Interviewer: A loop tyrosine, just ahead of the cysteine-proline-tyrosine-cysteine motif, stands out at this site on our target, mitochondrial glutaredoxin-2.

The target sequence is: MPDVVNQPIWPSIVLRSKGPYKMGNAGPSGPADMESAEAKYIQQTVKDNCVVIFSKSYCPYCDEADKIFKRLQVQTTKIELDDRKDGEKLQNILGHMTDAYTVPRVFVNGKCIGGASETKQLHKKGQLEELIKQCGMCS

The starting design, a helical minibinder of 91 residues, is: DEESRELRERAFTLVEEVIQALNEAIEMLKDAEDDEGLRKYREYFIKTRERLIEIRDRMKRVRLSDEELEDILILANNALIDIAQAVELKQ

Predicted starting complex, target first:
Amino acid sequence: MPDVVNQPIWPSIVLRSKGPYKMGNAGPSGPADMESAEAKYIQQTVKDNCVVIFSKSYCPYCDEADKIFKRLQVQTTKIELDDRKDGEKLQNILGHMTDAYTVPRVFVNGKCIGGASETKQLHKKGQLEELIKQCGMCS
Amino acid sequence: DEESRELRERAFTLVEEVIQALNEAIEMLKDAEDDEGLRKYREYFIKTRERLIEIRDRMKRVRLSDEELEDILILANNALIDIAQAVELKQ
């Protein structure tokens, strides 16, 4: 484990962190999560829109991802989780779906491409434009 | 029952720990006004701390349902994730 005690400005949270609390003593776990209203909303949104960014308005990483698509002049569907009553539940489900709980969660053509770092790398390689082009070909 | 009592104890403990972590994060970020992203994180952490303090005080007065306790755990875990991202960004 990193020795965070050598960094006096580091919050003690890293020293006490055990990772996310494991949800529930779920009876019918697994497939039941995909039947929730929140899971259906995510699935429909990423199906209906070429580029979807699940975001928080205060997150600079989300701004970075959004700027990349703006430079490509690509329309995005941005879901600001901190502006929604169900935002915490959506973030939790996105975490289960994509194995990452951080924002942004970026979807192109119905598939998660990751967060800001992954979006930036795909853009640098010219691969992001190729993924976006596929949205019109699958309709 | 015993599972519900354990869930309540876990939720209360996590809420108290996250309130303390938010206090530390808010203080750590007090000098970050020149970075709009860190300033926005600090504002959000202040709001989140107030929500968790209200929740903690309510948990002392009222027995919450298991569903409410699970929602509280989600909120608290998301706050920890946000704190970790802000700390990473400040470095």

How are the variants judged?

Designer: The structures, and the effect of every substitution, come from computer prediction rather than measurement. Each variant is compared with the parent, the best design so far.

Interviewer: On binder helix 3, Q85 rests against target T102 and hydrogen bonds to the backbone of V103. What does Q85F do?

Designer: Computed binding goes down, and the binder has no reliable placement. A phenylalanine side chain cannot make that hydrogen bond, which is probably part of the cost.

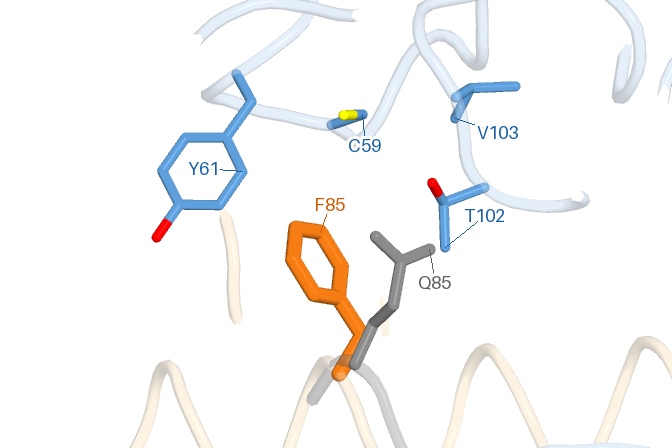
Q85F near target C59, Y61, T102 and V103, with the old side chain gray, the new one orange and target residues blue. Dashes in these pictures mark polar contacts in a single prediction; the text counts only contacts that most of the models share.

Interviewer: E17, on binder helix 1, has no consistent contact with the target. What about E17Q?

Designer: Computed binding holds level, so the parent stays. The pose moves, but glutamine finds no lasting partner either, suggesting that this charge matters little.

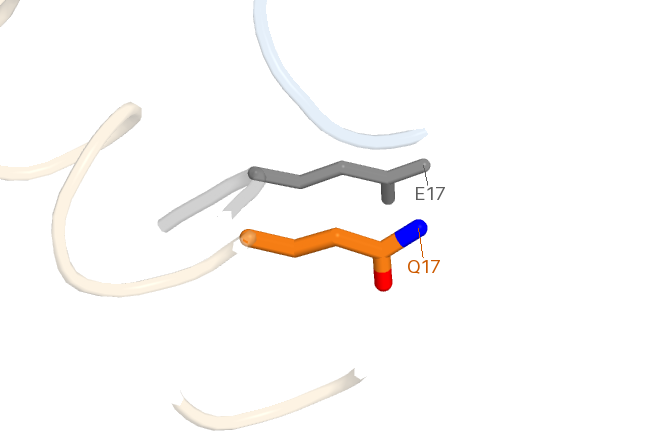
E17Q, with no target residue near enough to draw.

Interviewer: N78 on helix 3 hydrogen bonds to the backbone of target E88 and touches Q91. How does N78K fare?

Designer: It sends computed binding sharply down. No dependable pose emerges. Lysine might seem to suit a nearby glutamate, but it is probably too long to replace a short amide fitted against the backbone.

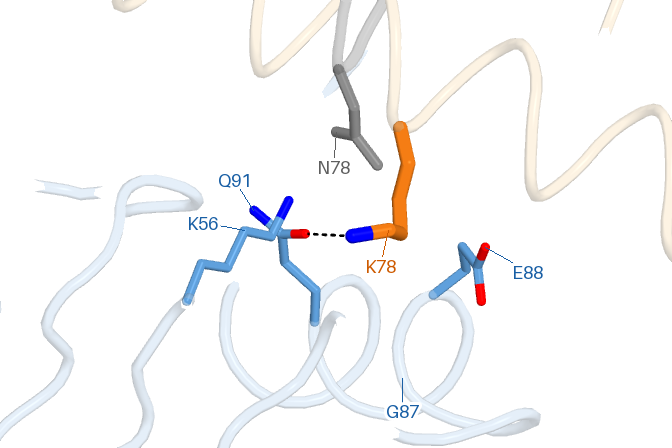
N78K beside target K56, G87, E88 and Q91.

Interviewer: Near the end of helix 3, L89 leans on target P60. What happens with L89N?

Designer: Computed binding falls, and the binder's position becomes uncertain. A proline ring offers a nonpolar surface, which a small polar amide likely covers poorly.

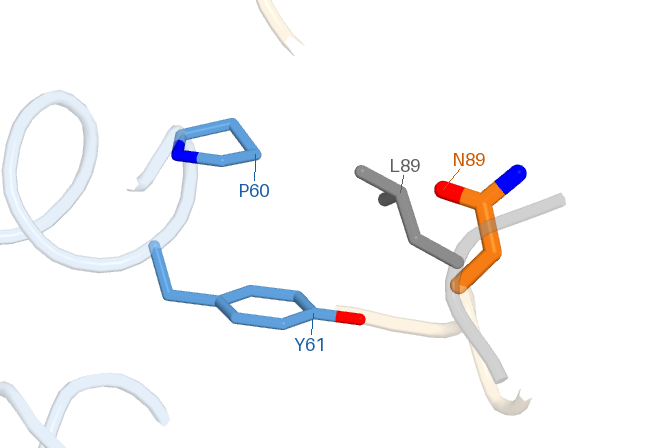
L89N with target P60 and Y61.

Interviewer: And L89V, at that same contact with P60?

Designer: There is little change in computed binding, and leucine stays. Valine touches target P60 and Y61, so a smaller side chain seems acceptable if it is hydrophobic.

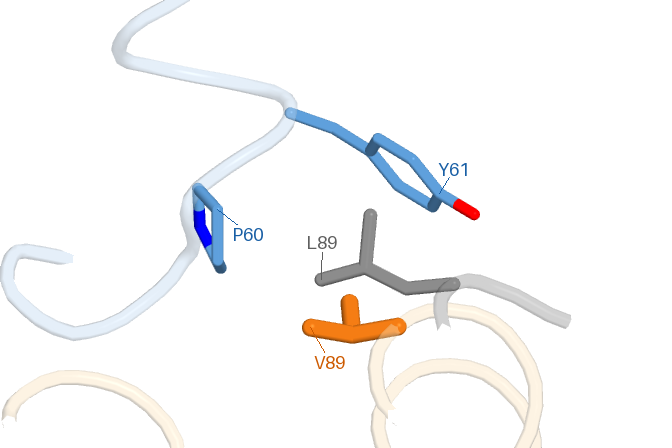
L89V with target P60 and Y61.

Interviewer: G37 on binder helix 2 only grazes target Y58 and P60. What comes of G37I?

Designer: Computed binding drops. There is no trustworthy pose to inspect, but a branched side chain may crowd the target loop where glycine lets it approach.

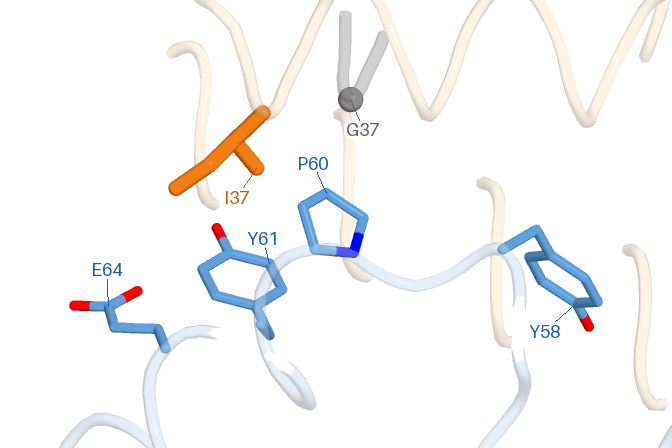
G37I near target Y58, P60, Y61 and E64.

Interviewer: One turn along, binder Y41 lies against target Y58. What does Y41S give?

Designer: Lower computed binding, with no well-defined complex. Serine keeps a hydroxyl but loses the ring, so the broad aromatic surface is probably what suits the target tyrosine.

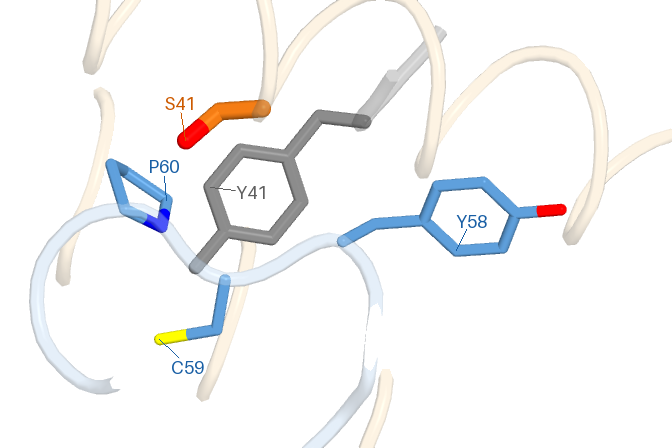
Y41S beside target Y58, C59 and P60.

Interviewer: T48, also on helix 2, has no regular partner on the target. What about T48K?

Designer: Computed binding goes up by a large margin, and this variant becomes the parent. K48 forms a salt bridge with target E88. Lysine apparently has the reach and positive charge to engage a carboxylate that threonine leaves alone.

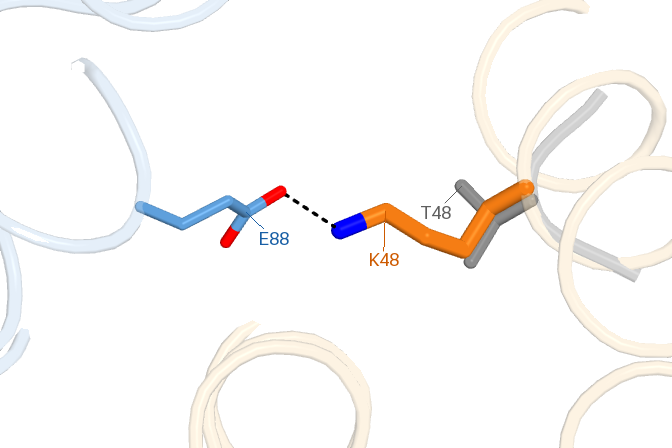
T48K with target E88.

Interviewer: In this parent, binder N78 hydrogen bonds to both the backbone and side chain of target E88, and still meets Q91. What does N78D do?

Designer: Computed binding plunges. Aspartate gains a salt bridge to target K56, and binder A21 picks up target I13, but the new negative charge sits against E88. It also lacks the amide's hydrogen bond donor. With lysine failing too, the position appears to need a neutral amide.

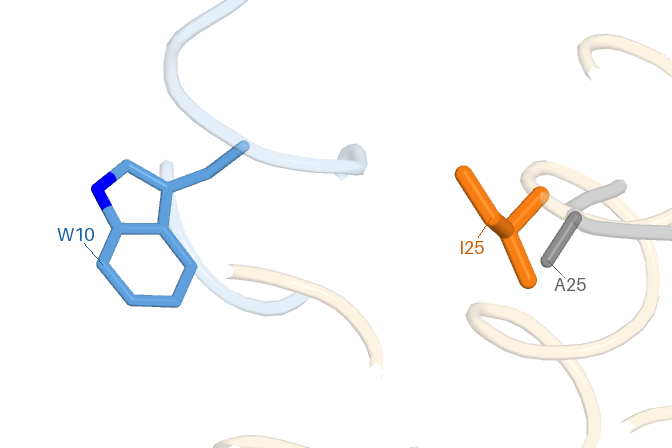
N78D among target K56, E88, Q91 and N92.

Interviewer: A25 on helix 1 touches target W10. How does A25I turn out?

Designer: Computed binding is about the same, and alanine is retained. Isoleucine makes no persistent contact, which suggests that touching W10 from here contributes little.

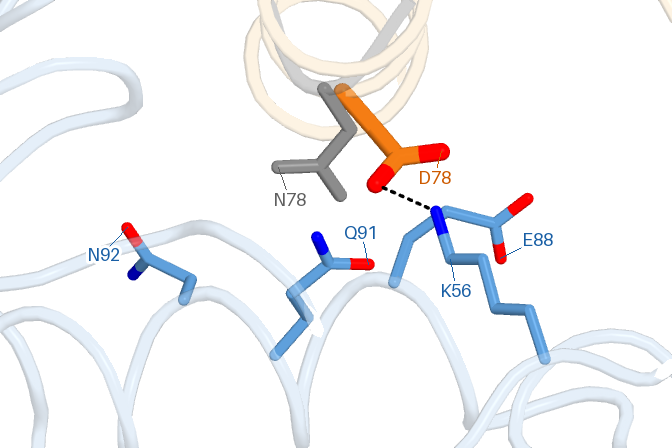
A25I with target W10.

Interviewer: I81 on helix 3 nestles against target Y101 and T102. What follows from I81D?

Designer: A decline in computed binding. Aspartate still touches Y101 and forms a salt bridge with target K18 in a shifted pose. Binder A21, Y44 and E70 gain contacts with target I13, K56 and P31, respectively, while binder D82 loses its hydrogen bond to target Y58. The additions seemingly cannot repay the cost of putting a charge where a hydrophobic group fits.

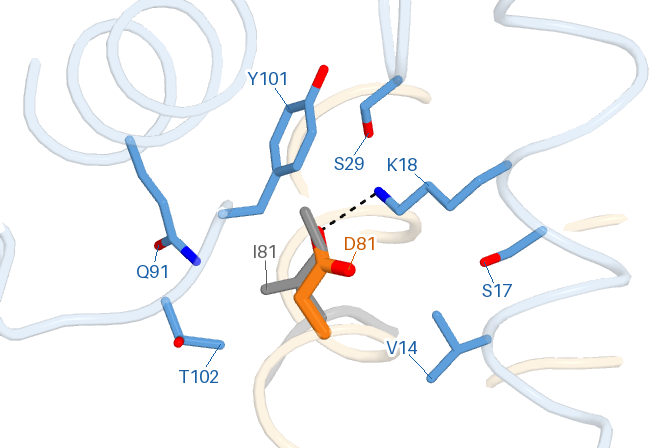
I81D with target residues including K18, Q91, Y101 and T102.

Interviewer: Binder Q85 now contacts target Y61 as well as T102 and the V103 backbone. What about Q85Y?

Designer: Computed binding goes down steeply. Tyrosine still meets Y61 and T102, but the bond to V103 disappears, the pose moves, and binder D82 loses its bond to target Y58. Both aromatic substitutions suggest that a ring cannot stand in for glutamine's hydrogen bond to the backbone.

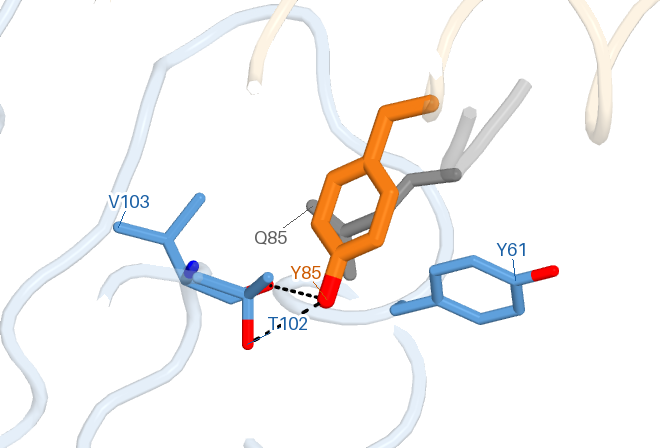
Q85Y beside target Y61, T102 and V103.

Interviewer: D82 itself, on helix 3, has a salt bridge to target K56 along with that bond to Y58. What does D82V do?

Designer: The loss in computed binding is large, and the binder cannot be placed with confidence. Valine offers neither a charge nor an acceptor, so it probably leaves those polar target groups without a partner.

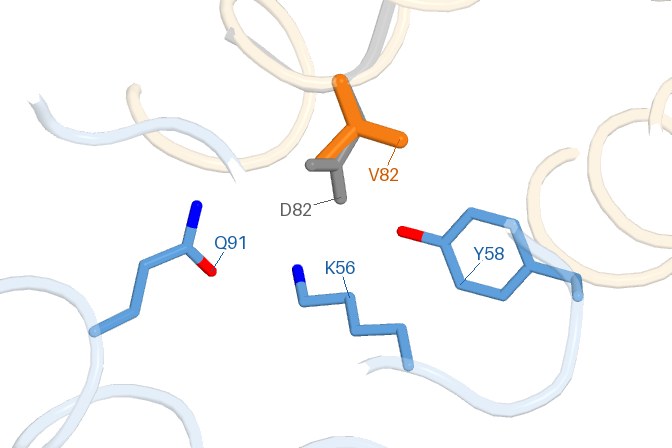
D82V laid onto the parent's pose, with target K56, Y58 and Q91.

Interviewer: L80 on helix 3 touches target I13, and its backbone hydrogen bonds to target S17. How does L80F compare?

Designer: Computed binding hardly moves, so the parent stands. Phenylalanine only brushes target V14 and P20. Binder Q20 gains contact with target I13, and binder E24 bonds to the backbone of target S12, while the bond from D82 to target Y58 is lost. These changes may offset one another.

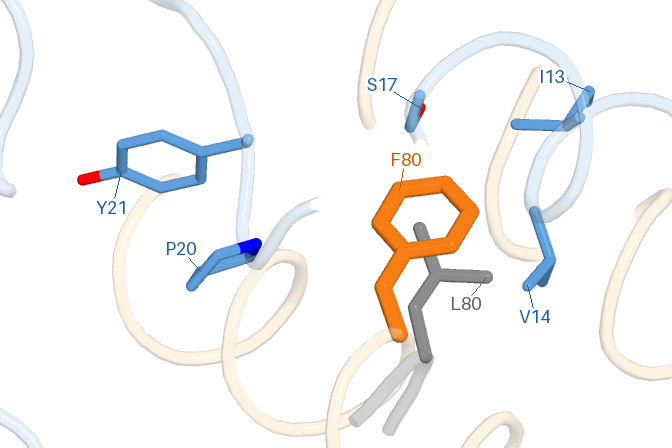
L80F near target I13, V14, S17, P20 and Y21.

Interviewer: And L80Q, putting a polar residue in place of that leucine beside I13?

Designer: Computed binding is again level, and leucine remains. Glutamine just skims target S17. Binder L14 meets target Y21 and binder E24 bonds to target S12, while D82 again lets go of Y58. Position 80 seems tolerant, and that D82 hydrogen bond can apparently be spared in some settings.

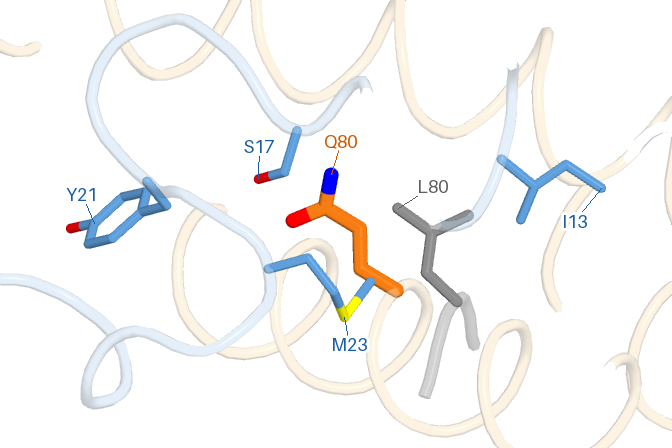
L80Q near target I13, S17, Y21 and M23.

Interviewer: Binder L89 sits against both P60 and Y61 of the target in this parent. What does L89Y bring?

Designer: Computed binding rises, making T48K+L89Y the parent. Tyrosine keeps the same partners, and binder N77 gains contact with target S29. Aromatic rings often pair well with proline and with each other, so broader coverage is a plausible reason. That fits valine being tolerated and asparagine faring worse.

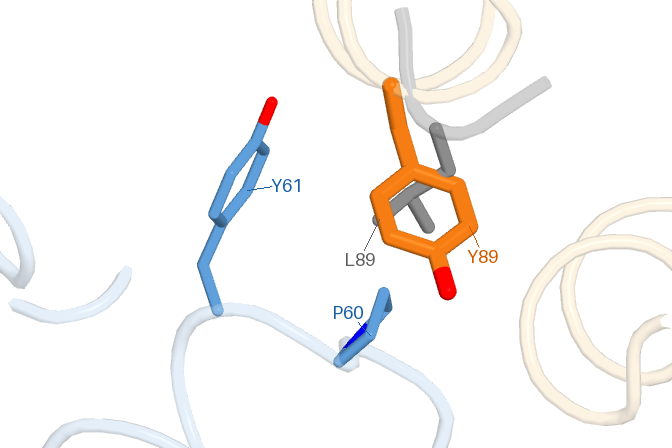
L89Y with target P60 and Y61.

Interviewer: E70, early in helix 3, contacts target P31. What happens with E70V?

Designer: It leaves computed binding essentially unchanged and is not carried forward. The pose shifts, valine lightly touches target Y21, and binder N77 loses target S29. Neither the P31 nor the S29 contact looks essential.

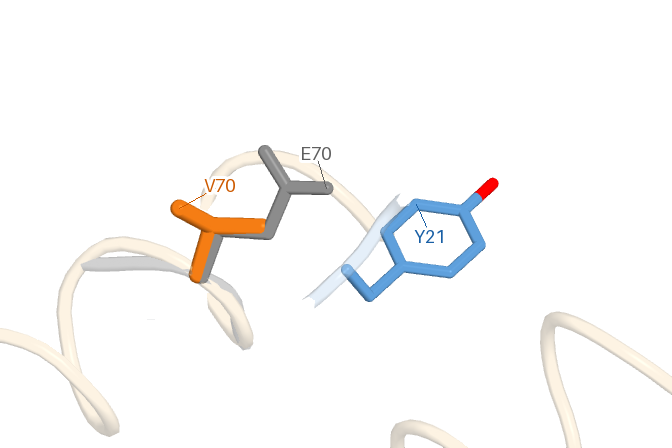
E70V near target Y21, with the old binder laid onto the new pose.

Interviewer: Y44 on binder helix 2 rests on target Y58. What does Y44A do?

Designer: Computed binding goes up, and the substitution is kept. Alanine still touches Y58 in an altered pose. Binder D82 now presses against target K56 and Y58, and the backbone of binder Y89 hydrogen bonds to target Y61, although binder K48 loses its salt bridge to E88. Removing the bulky ring may let the binder settle closer around Y58.

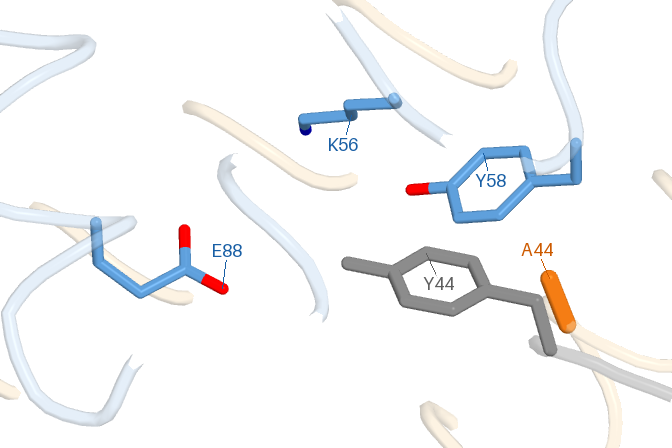
Y44A with target K56, Y58 and E88.

Interviewer: Which design comes out best overall?

Designer: Y44A+T48K+L89Y, with computed binding far above the start and a confidently predicted interface. Its sequence is: DEESRELRERAFTLVEEVIQALNEAIEMLKDAEDDEGLRKYREAFIKKRERLIEIRDRMKRVRLSDEELEDILILANNALIDIAQAVEYKQ

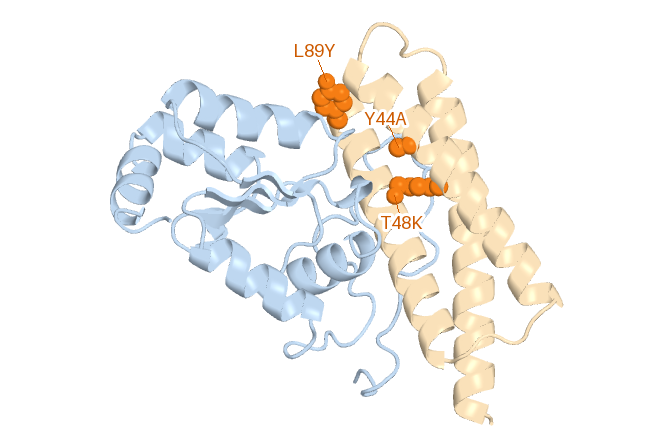
The whole final complex, with the target pale blue, the binder pale orange and the side chains of Y44A+T48K+L89Y as orange spheres.

Interviewer: So what does this target want from a binder?

Designer: The predictions favor an interface carried mainly by helix 3. They prefer neutral amides at binder N78 and Q85, bonding to the target backbone at E88 and V103, and a carboxylate at D82 facing target K56 and Y58. Alongside these belong a hydrophobic I81 against target Y101 and T102, and a tyrosine at 89 over target P60 and Y61.

On helix 2, they favor a ring at 41 against target Y58, with small residues at 37 and 44. Lysine is favored at 48, though its role depends on the pose: it first pairs with target E88, but in the final design hydrogen bonds to Y58 and lies near the like charge of K56.

The substitutions tried at binder 17, 25, 70 and 80 make little computed difference. The things to avoid are a charge at 78, aspartate at 81, loss of the carboxylate at 82, aromatic rings at 85, bulk at 37, and small polar side chains at 41 or 89.